Side-chain replacements in a nanobody against a SlyX homolog

The starting design is a 125-residue nanobody: EVQLVESGGGLVQPGGSLRLSCAASRFPFRFFAMYWVRQAPGKGLEWVSEISSSGRYTKYPDSVKGRFTISRDNAKNTLYLQMNSLRPEDTAVYYCAAPRPGEGPKDSLDDYAYRGQGTLVTVSS

Its target is the protein SlyX homolog from Alphaproteobacteria: MSNLEPDQSGLIKRISNLEIRIAHQDRTIDDLNEMVAKQWTSIEQLNQQFSLLKDRLVAVESSGTVSKPEDEPPPPHY

Predicted complex (target, then binder):
């Protein structure tokens, strides 16, 4: 037989339930935060890929210089 | 542009205490789990502590459990490591690091998403 008074037993149960809810909420917060961190990391990776592509495009334009019309040899005369 | 800056290292006698800080900027600190890792001279990288993004869950290896306490202040974007009962084998460069989400400890600093430059802790009589 419990010797706890009804008010104290009810408060102990309420505190226990609140502690369970808080632990679940904190776990949910950590899970949602991880999802946001994954999204941030994905955006960073995409930015790095875009920057690399941009650098390669610049390098291609520099190494594959398009001849200007005045740089082309004139057609032969006959 | 992301910065993690450690501070609080120094020379301390065995049995002493130090508190390390890591100031984070230009990344969303509050969404990341954070680690302290260390590297002793001539040795590999050792994971020292982990704290969840909410700050509620912490983890330690047996080598430091009971002596070190990790904490964070998300309002200040700052990570802390309280080190008590320091021993000569705790001598190392200490780094704060953000793991890639869902990943555990790594053997190289370059495998973390972000990391600082480190702060030296020397424990010597």
């Amino acid at each position: 037989m419990s010797n706890l008074e009804p008010d104290q037993s009810g408060l102990i149960k309420r505190i226990s339930n609140l502690e369970i809810r808080i632990a679940h909420q904190d776990r949910t917060i950590d899970d949602l935060n991880e999802m946001v961190a994954k999204q941030w990391t994905s955006i960073e990776q995409l930015n790095q890929q875009f920057s690399l592509l941009k650098d390669r495009l610049v390098a291609v334009e520099s190494s594959g210089t398009v001849s200007k019309p005045e740089d082309e040899p004139p057609p032969p005369h006959y | 542009e992301v910065q993690l800056v450690e501070s609080g290292g120094g020379l301390v006698q065995p049995g002493g205490s130090l508190r390390l800080s890591c100031a984070a900027s230009r990344f969303p600190f509050r969404f990341f789990a954070m680690y302290w890792v260390r590297q002793a001279p001539g040795k590999g990288l050792e994971w020292v502590s982990e704290i969840s993004s909410s700050g509620r869950y912490t983890k330690y290896p047996d080598s430091v459990k009971g002596r070190f306490t990790i904490s964070r202040d998300n309002a200040k974007n700052t990570l802390y490591l309280q080190m008590n009962s320091l021993r000569p084998e705790d001598t190392a460069v200490y780094y704060c690091a953000a793991p890639r989400p869902g990943e555990g400890p790594k053997d190289s600093l370059d495998d973390y998403a972000y990391r600082g430059q480190g702060t030296l802790v020397t424990v010597s009589s």

Numbering runs sequentially along each chain. Both the structures and the verdicts on whether binding rises, falls or holds come from computation rather than measurement.

The nanobody sits along a helical stretch of the target. Its CDR2 faces the target's acidic D26 and D30, its CDR1 lies over N33, V36, A37 and W40, and its CDR3 reaches E34, A37, K38 and W40. Each round makes replacements in the running best, initially this design.

1. Binder S52, S53 and S54 all hydrogen-bond to target D30, and S53 also bonds to target N33. Is the S52K, S53H, S54Y variant predicted to bind worse than the running best? Yes, it is worse. K52 only grazes D30, H53 bonds to target E34 instead, and Y54 rests on target D26 and I29 while keeping its backbone bond. Losing the serines' side-chain bonds to D30 plausibly costs more than the new packing returns.

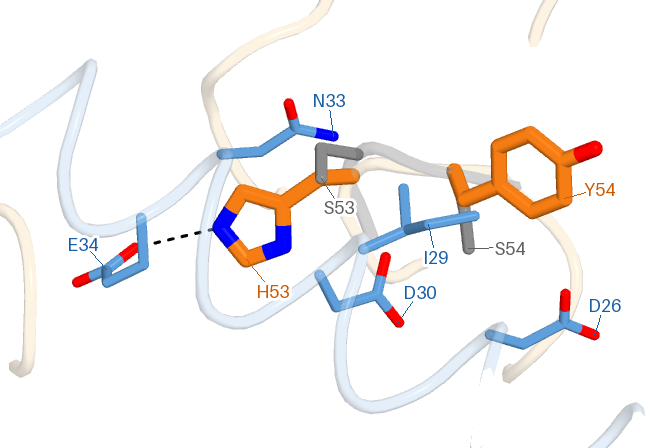
S53H and S54Y beside target D26, I29, D30, N33 and E34, with old side chains gray, new ones orange and target residues blue. Each close-up shows one of several predicted models, with close polar atoms joined by dashes; some don't hold up in repeat predictions, and the text doesn't count them.

2. Binder F29 and A33 make no steady contact with the target, and R30 just brushes target N33. Do F29S, R30G and A33G together hurt or help predicted binding? Neither. The new residues are just as uninvolved, though binder F31 gains contact with target A37. These side chains seem to contribute little to the interface.

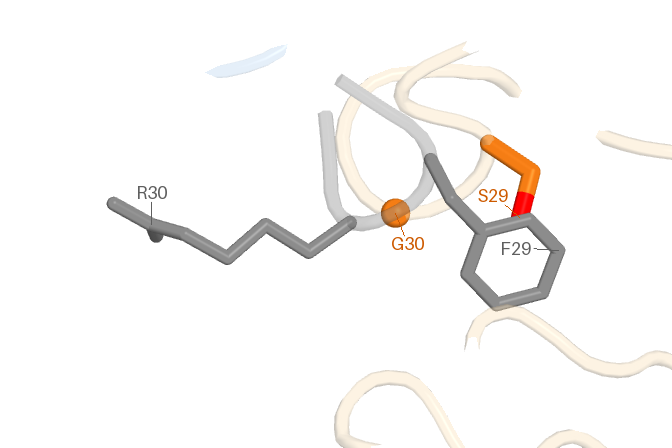
R30G and F29S, with no target residue near enough to draw.

3. Binder P28 rests on target W40, R30 brushes target N33, and F31 lies against target N33 and V36. Up, down or flat: predicted binding after P28N, R30L and F31W? Down. L30 gains a backbone bond to N33 and W31 spreads to target A37 and W40, but N28 scarcely reaches W40 and binder F32 loses its packing there. Disturbing the arrangement around W40 may be the cost, though no single replacement can be blamed.

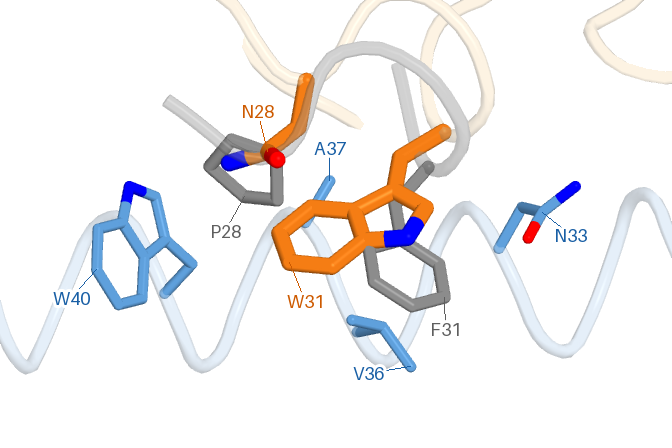
F31W and P28N beside target N33, V36, A37 and W40.

4. Binder F27 grazes target W40, S53 bonds to target D30 and N33, and R56 touches target A23 and forms a salt bridge with D26. Would the F27I, S53L, R56W variant outcompete the running best? No, it is predicted to lose by a wide margin. No reliable placement on the target emerges, so contacts cannot explain the result. One suspect is leucine's inability to make the serine's side-chain bonds.

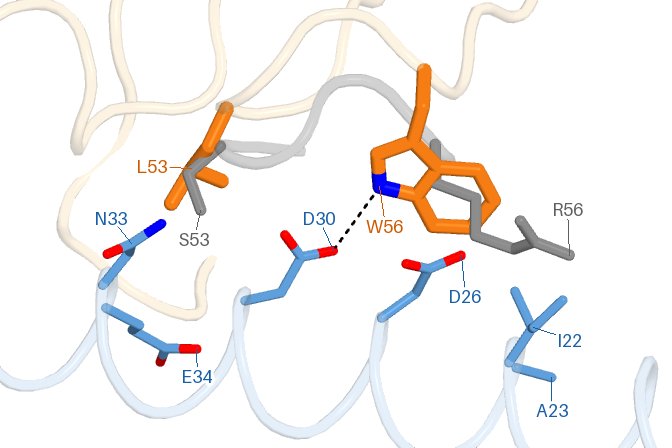
S53L and R56W with target A23, D26, D30 and N33.

5. Binder S53 bonds to target D30 and N33, P101 sits against target A37 and K38, and Y114 bonds to target W40. Is the S53K, P101Y, Y114Q variant expected to bind worse than the running best? Yes, far worse. The modelled complex is too uncertain to read contacts from. Both CDR2 and CDR3 change, so the damage could lie in either.

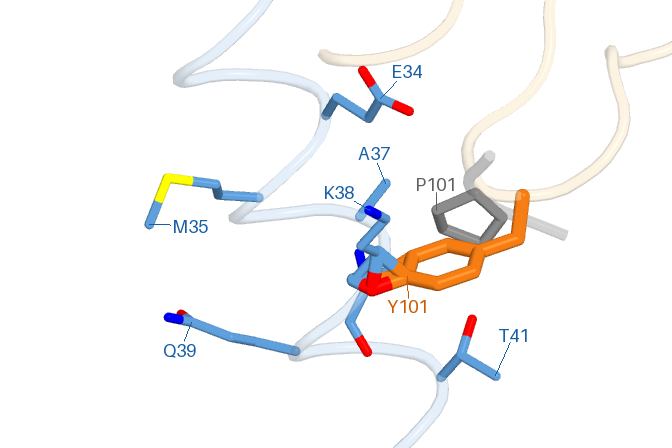
P101Y among target E34, A37, K38 and T41.

6. Binder G102 hydrogen-bonds to target E34 through its backbone. Does G102S hurt or help modelled binding? Neither. Serine keeps that bond and adds others to target E34 and K38. Polar groups give up bonds to water when they pair, which may cancel the gain. An even result leaves the running best unchanged.

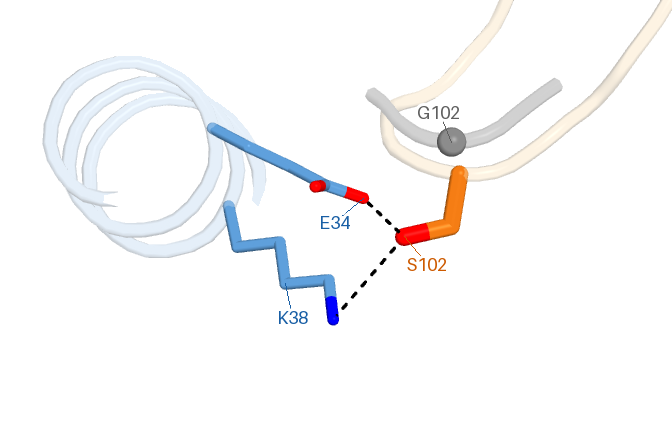
G102S beside target E34 and K38.

7. Binder R30 grazes target N33, F31 covers target N33 and V36, and R56 touches target A23 and pairs with D26. Is predicted binding up, down or flat after R30L, F31I and R56Y? Flat. L30 stays peripheral, I31 keeps the old contacts and adds target A37, and Y56 retains the packing without the salt bridge. That bridge appears dispensable, unless the other replacements offset its loss.

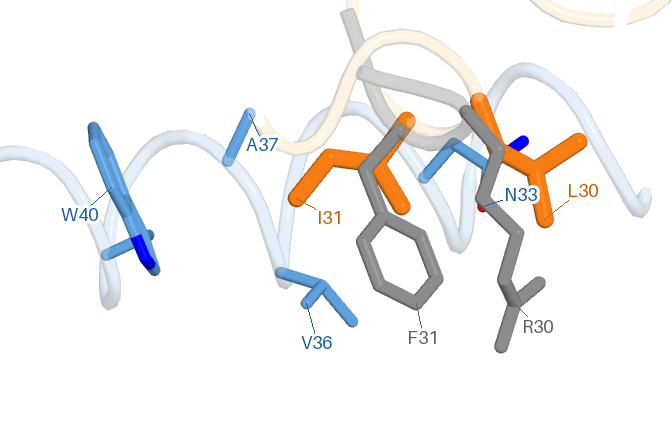
F31I and R30L near target N33, V36, A37 and W40.

8. Binder F32 nestles against target A37 and W40. Would the F32W variant outcompete the running best? Plausibly not; they are predicted to be evenly matched. W32 touches the same residues, while binder G102 loses its backbone bond to target E34. The larger ring seems to fit without finding anything more to hold.

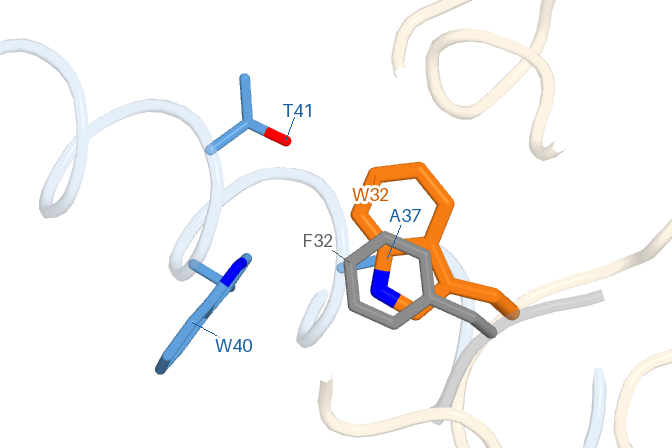
F32W beside target A37, W40 and T41.

9. Binder F31 lies on target N33 and V36. Is the F31Y variant a worse predicted binder than the running best? No, it is equivalent. Tyrosine keeps both contacts and its hydroxyl makes no bond to the target, so the ring probably does the same job as before.

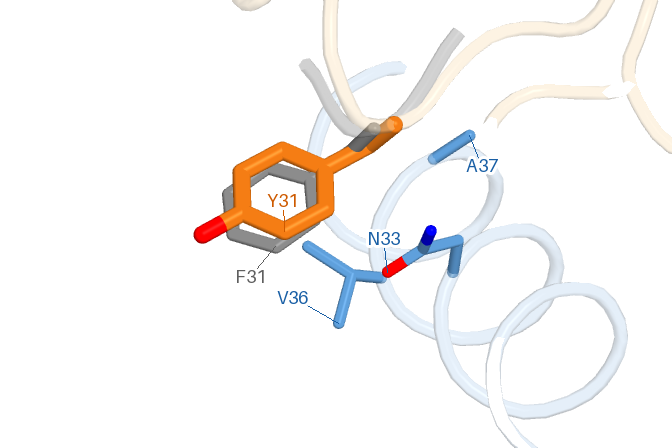
F31Y beside target N33, V36 and A37.

10. Binder P28 contacts target W40, P101 contacts target A37 and K38, and G102 bonds to target E34. Do P28W, P101D and G102Y hurt or help predicted binding? They hurt. W28 covers target V36 and W40, D101 has no lasting contact, and Y102 trades the backbone bond for packing against E34 and A37. Binder Y114 also gains target E44. The added contacts apparently fail to make up for two prolines and a glycine, residues that often set a loop's shape.

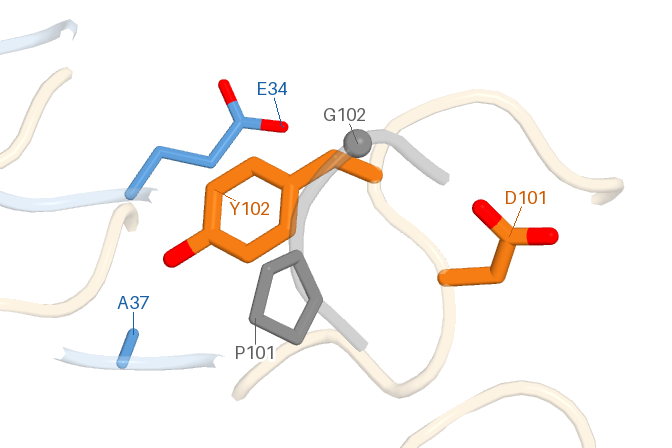
P101D and G102Y near target E34 and A37, with the old binder laid onto the new pose.

11. Binder R56 pairs with target D26, Y57 leans on target R27, and P101 meets target A37 and K38. Up, down or flat: computed binding after R56Y, Y57K and P101E? Flat. Y56 touches D26 and bonds to R27, K57 and E101 make no steady contact, and binder G102 loses its bond to target E34. Binder Y114 gains a bond and packing with target E44, which may compensate, but the contacts do not fully explain the tie.

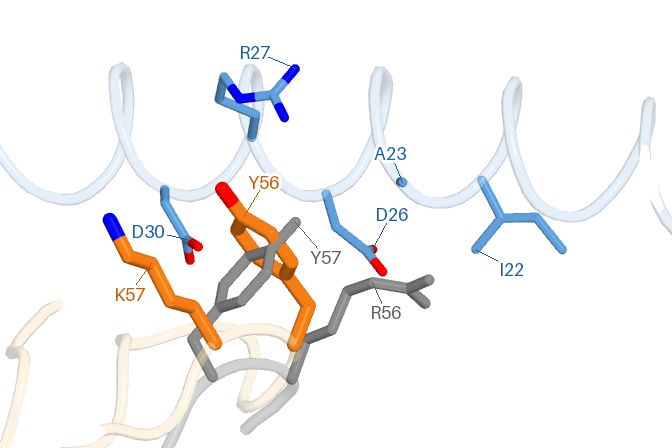
R56Y and Y57K with target A23, D26, R27 and D30.

12. Binder R56 lies along target A23 and D26, forming a salt bridge with the latter. Would the R56K variant outcompete the running best? Probably not; predicted binding is about the same. K56 touches D26 without the bridge, and binder Y114 gains a bond to target E44. As in rounds 7 and 11, this bridge seems optional.

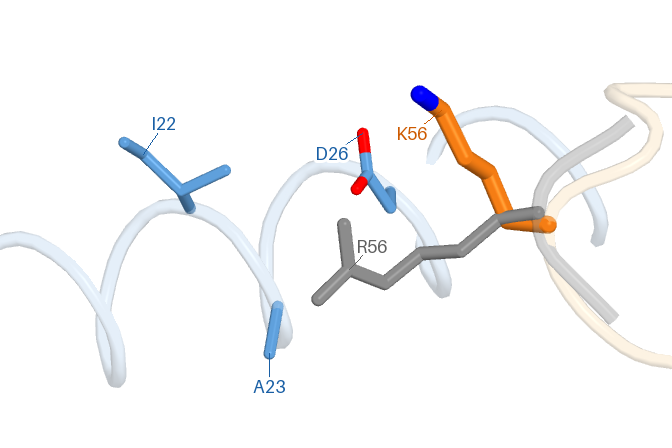
R56K beside target I22, A23 and D26.

13. Binder S52 hydrogen-bonds to target D30. Is the S52R variant predicted to bind worse than the running best? No, it is better, and it becomes the running best. R52 lies across D30 and forms salt bridges with target D31 and E34. Its length and broad charged tip likely let it engage acids beyond serine's reach. Lysine made no such bridges in round 1, perhaps because its tip differs or because its neighbours changed too.

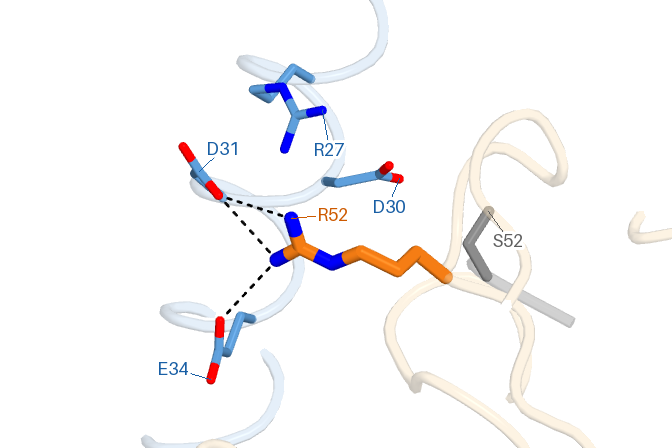
S52R among target R27, D30, D31 and E34.

14. With R52 in place, binder R30 grazes target N33, F31 covers target N33 and V36, and S54 touches target D26 and bonds to D30. Do R30N, F31V and S54R hurt or help predicted binding? They help, and all three are carried forward. R54 keeps the backbone bond to D30, lies along target D26, I29 and D30, and forms a salt bridge with D26. N30 remains peripheral, V31 adds target A37, and binder F27 and Y114 settle against target W40 and E44, respectively. Another positive charge on the acidic patch is a plausible cause, but the CDR1 replacements may share the credit.

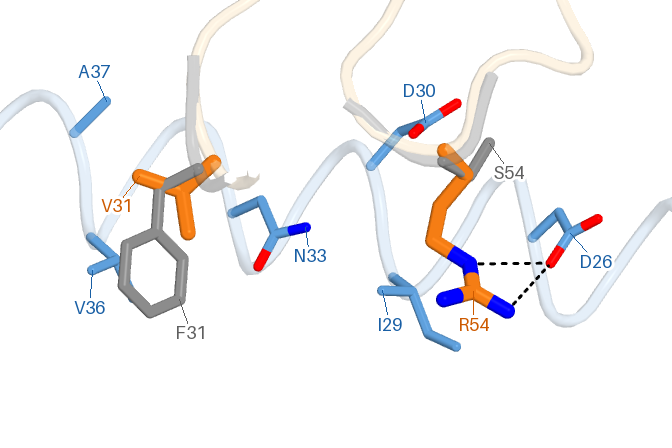
F31V and S54R with target D26, I29, D30, N33, V36 and A37.

15. Binder S53 bonds to target D30 through both backbone and side chain, and also to target N33. Does predicted binding go up, go down or stay flat after S53N? Down. N53 still bonds to N33, but its bond to D30 now goes to that residue's backbone. Binder R52 moves away from the like-charged target R27, yet loses its D30 packing and its bridge to target D31. Even a modestly larger polar side chain seems to upset this network.

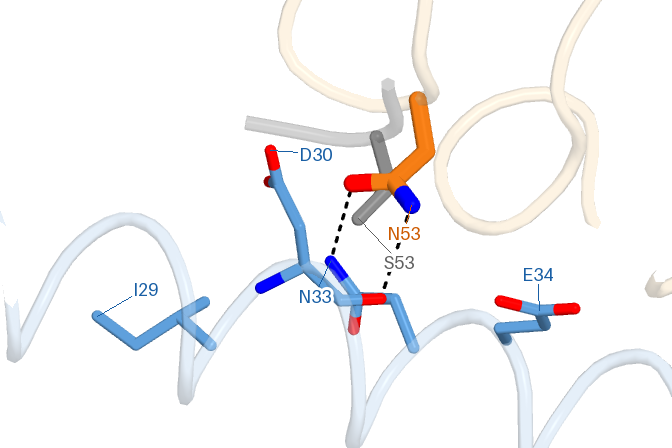
S53N beside target I29, D30, N33 and E34.

16. Binder P28 rests against target W40. Would the P28V variant outcompete the running best? No, it is expected to lose. V28 still touches W40, while binder R52 swaps its salt bridge with target E34 for one with D30. The local contacts do not explain the loss; proline's rigid ring may help hold CDR1 in shape.

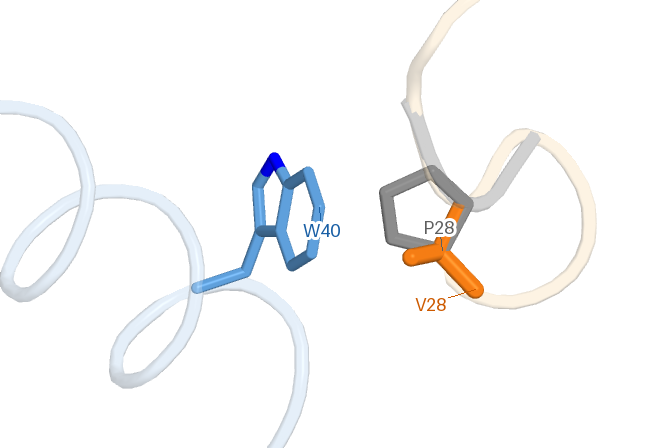
P28V beside target W40.

17. Binder P28 touches target W40, S53 bonds to target D30 and N33, and Y57 lies on target D26 and R27 while bonding to the backbone of A23. Is the P28W, S53Q, Y57W variant worse in predicted binding than the running best? Yes, it is worse. W28 adds target V36, Q53 exchanges the serine's bonds for one to target E34, and W57 only rests on A23. Binder R52 loses its D30 packing and Y114 its bond to W40. The lost hydrogen bonds probably matter, though the three effects cannot be separated.

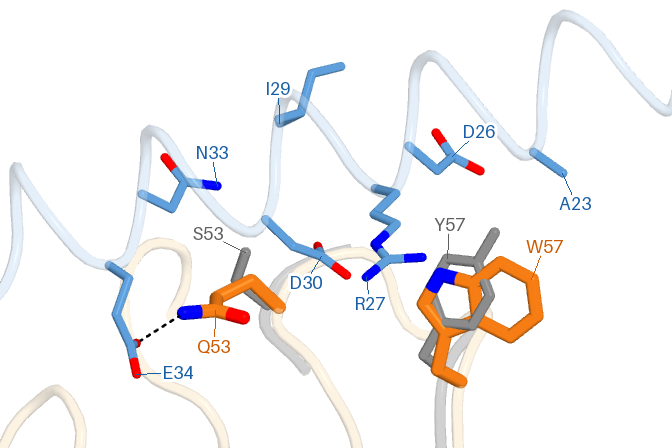
S53Q and Y57W with target A23, D26, R27, D30, N33 and E34.

18. Binder S53 sits against target N33, bonded to it and to target D30. Does S53Y hurt or help predicted binding? It hurts severely. No dependable bound arrangement is found, leaving no new contacts to inspect. A tyrosine ring is probably too large for a position so close to the helix, which fits the decline of every variant with a larger residue here.

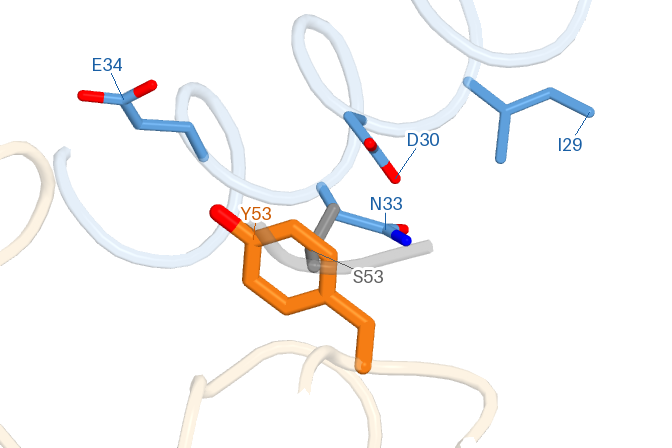
S53Y with target I29, D30, N33 and E34.

The best design overall comes from round 14 and carries R30N, F31V, S52R and S54R: EVQLVESGGGLVQPGGSLRLSCAASRFPFNVFAMYWVRQAPGKGLEWVSEIRSRGRYTKYPDSVKGRFTISRDNAKNTLYLQMNSLRPEDTAVYYCAAPRPGEGPKDSLDDYAYRGQGTLVTVSS

It is predicted to bind far better than the starting design, with moderate confidence in the modelled interface.

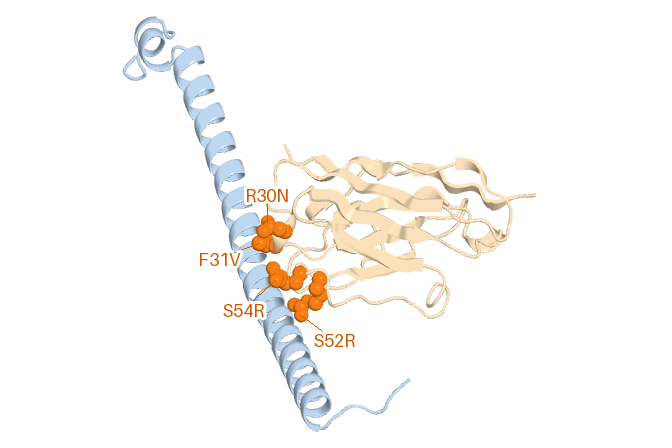
The final complex, with the target pale blue, the binder pale orange and the side chains that differ from the start as orange spheres.

The predictions favor a binder that meets the target's acidic D26, D30, D31 and E34 with arginines on either side of a small hydrogen-bonding residue. Binder R52 has the clearest support, since it helps alone, while R54 helps as part of a group. Between them, position 53 favors serine, bonded to target D30 and N33.

Farther along the helix, target V36, A37 and W40 suit nonpolar packing from binder F27, P28, V31 and F32. Position 31 accommodates branched residues, phenylalanine or tyrosine, and position 32 accepts tryptophan without predicted gain. Binder positions 30 and 56 are fairly tolerant. P101, G102 and Y114 supply supporting contacts from CDR3, where extra hydrogen bonds at 102 bring no computed benefit. Above all, the predictions argue against enlarging S53 or replacing P28: every variant that does either fares worse, including those with no other change.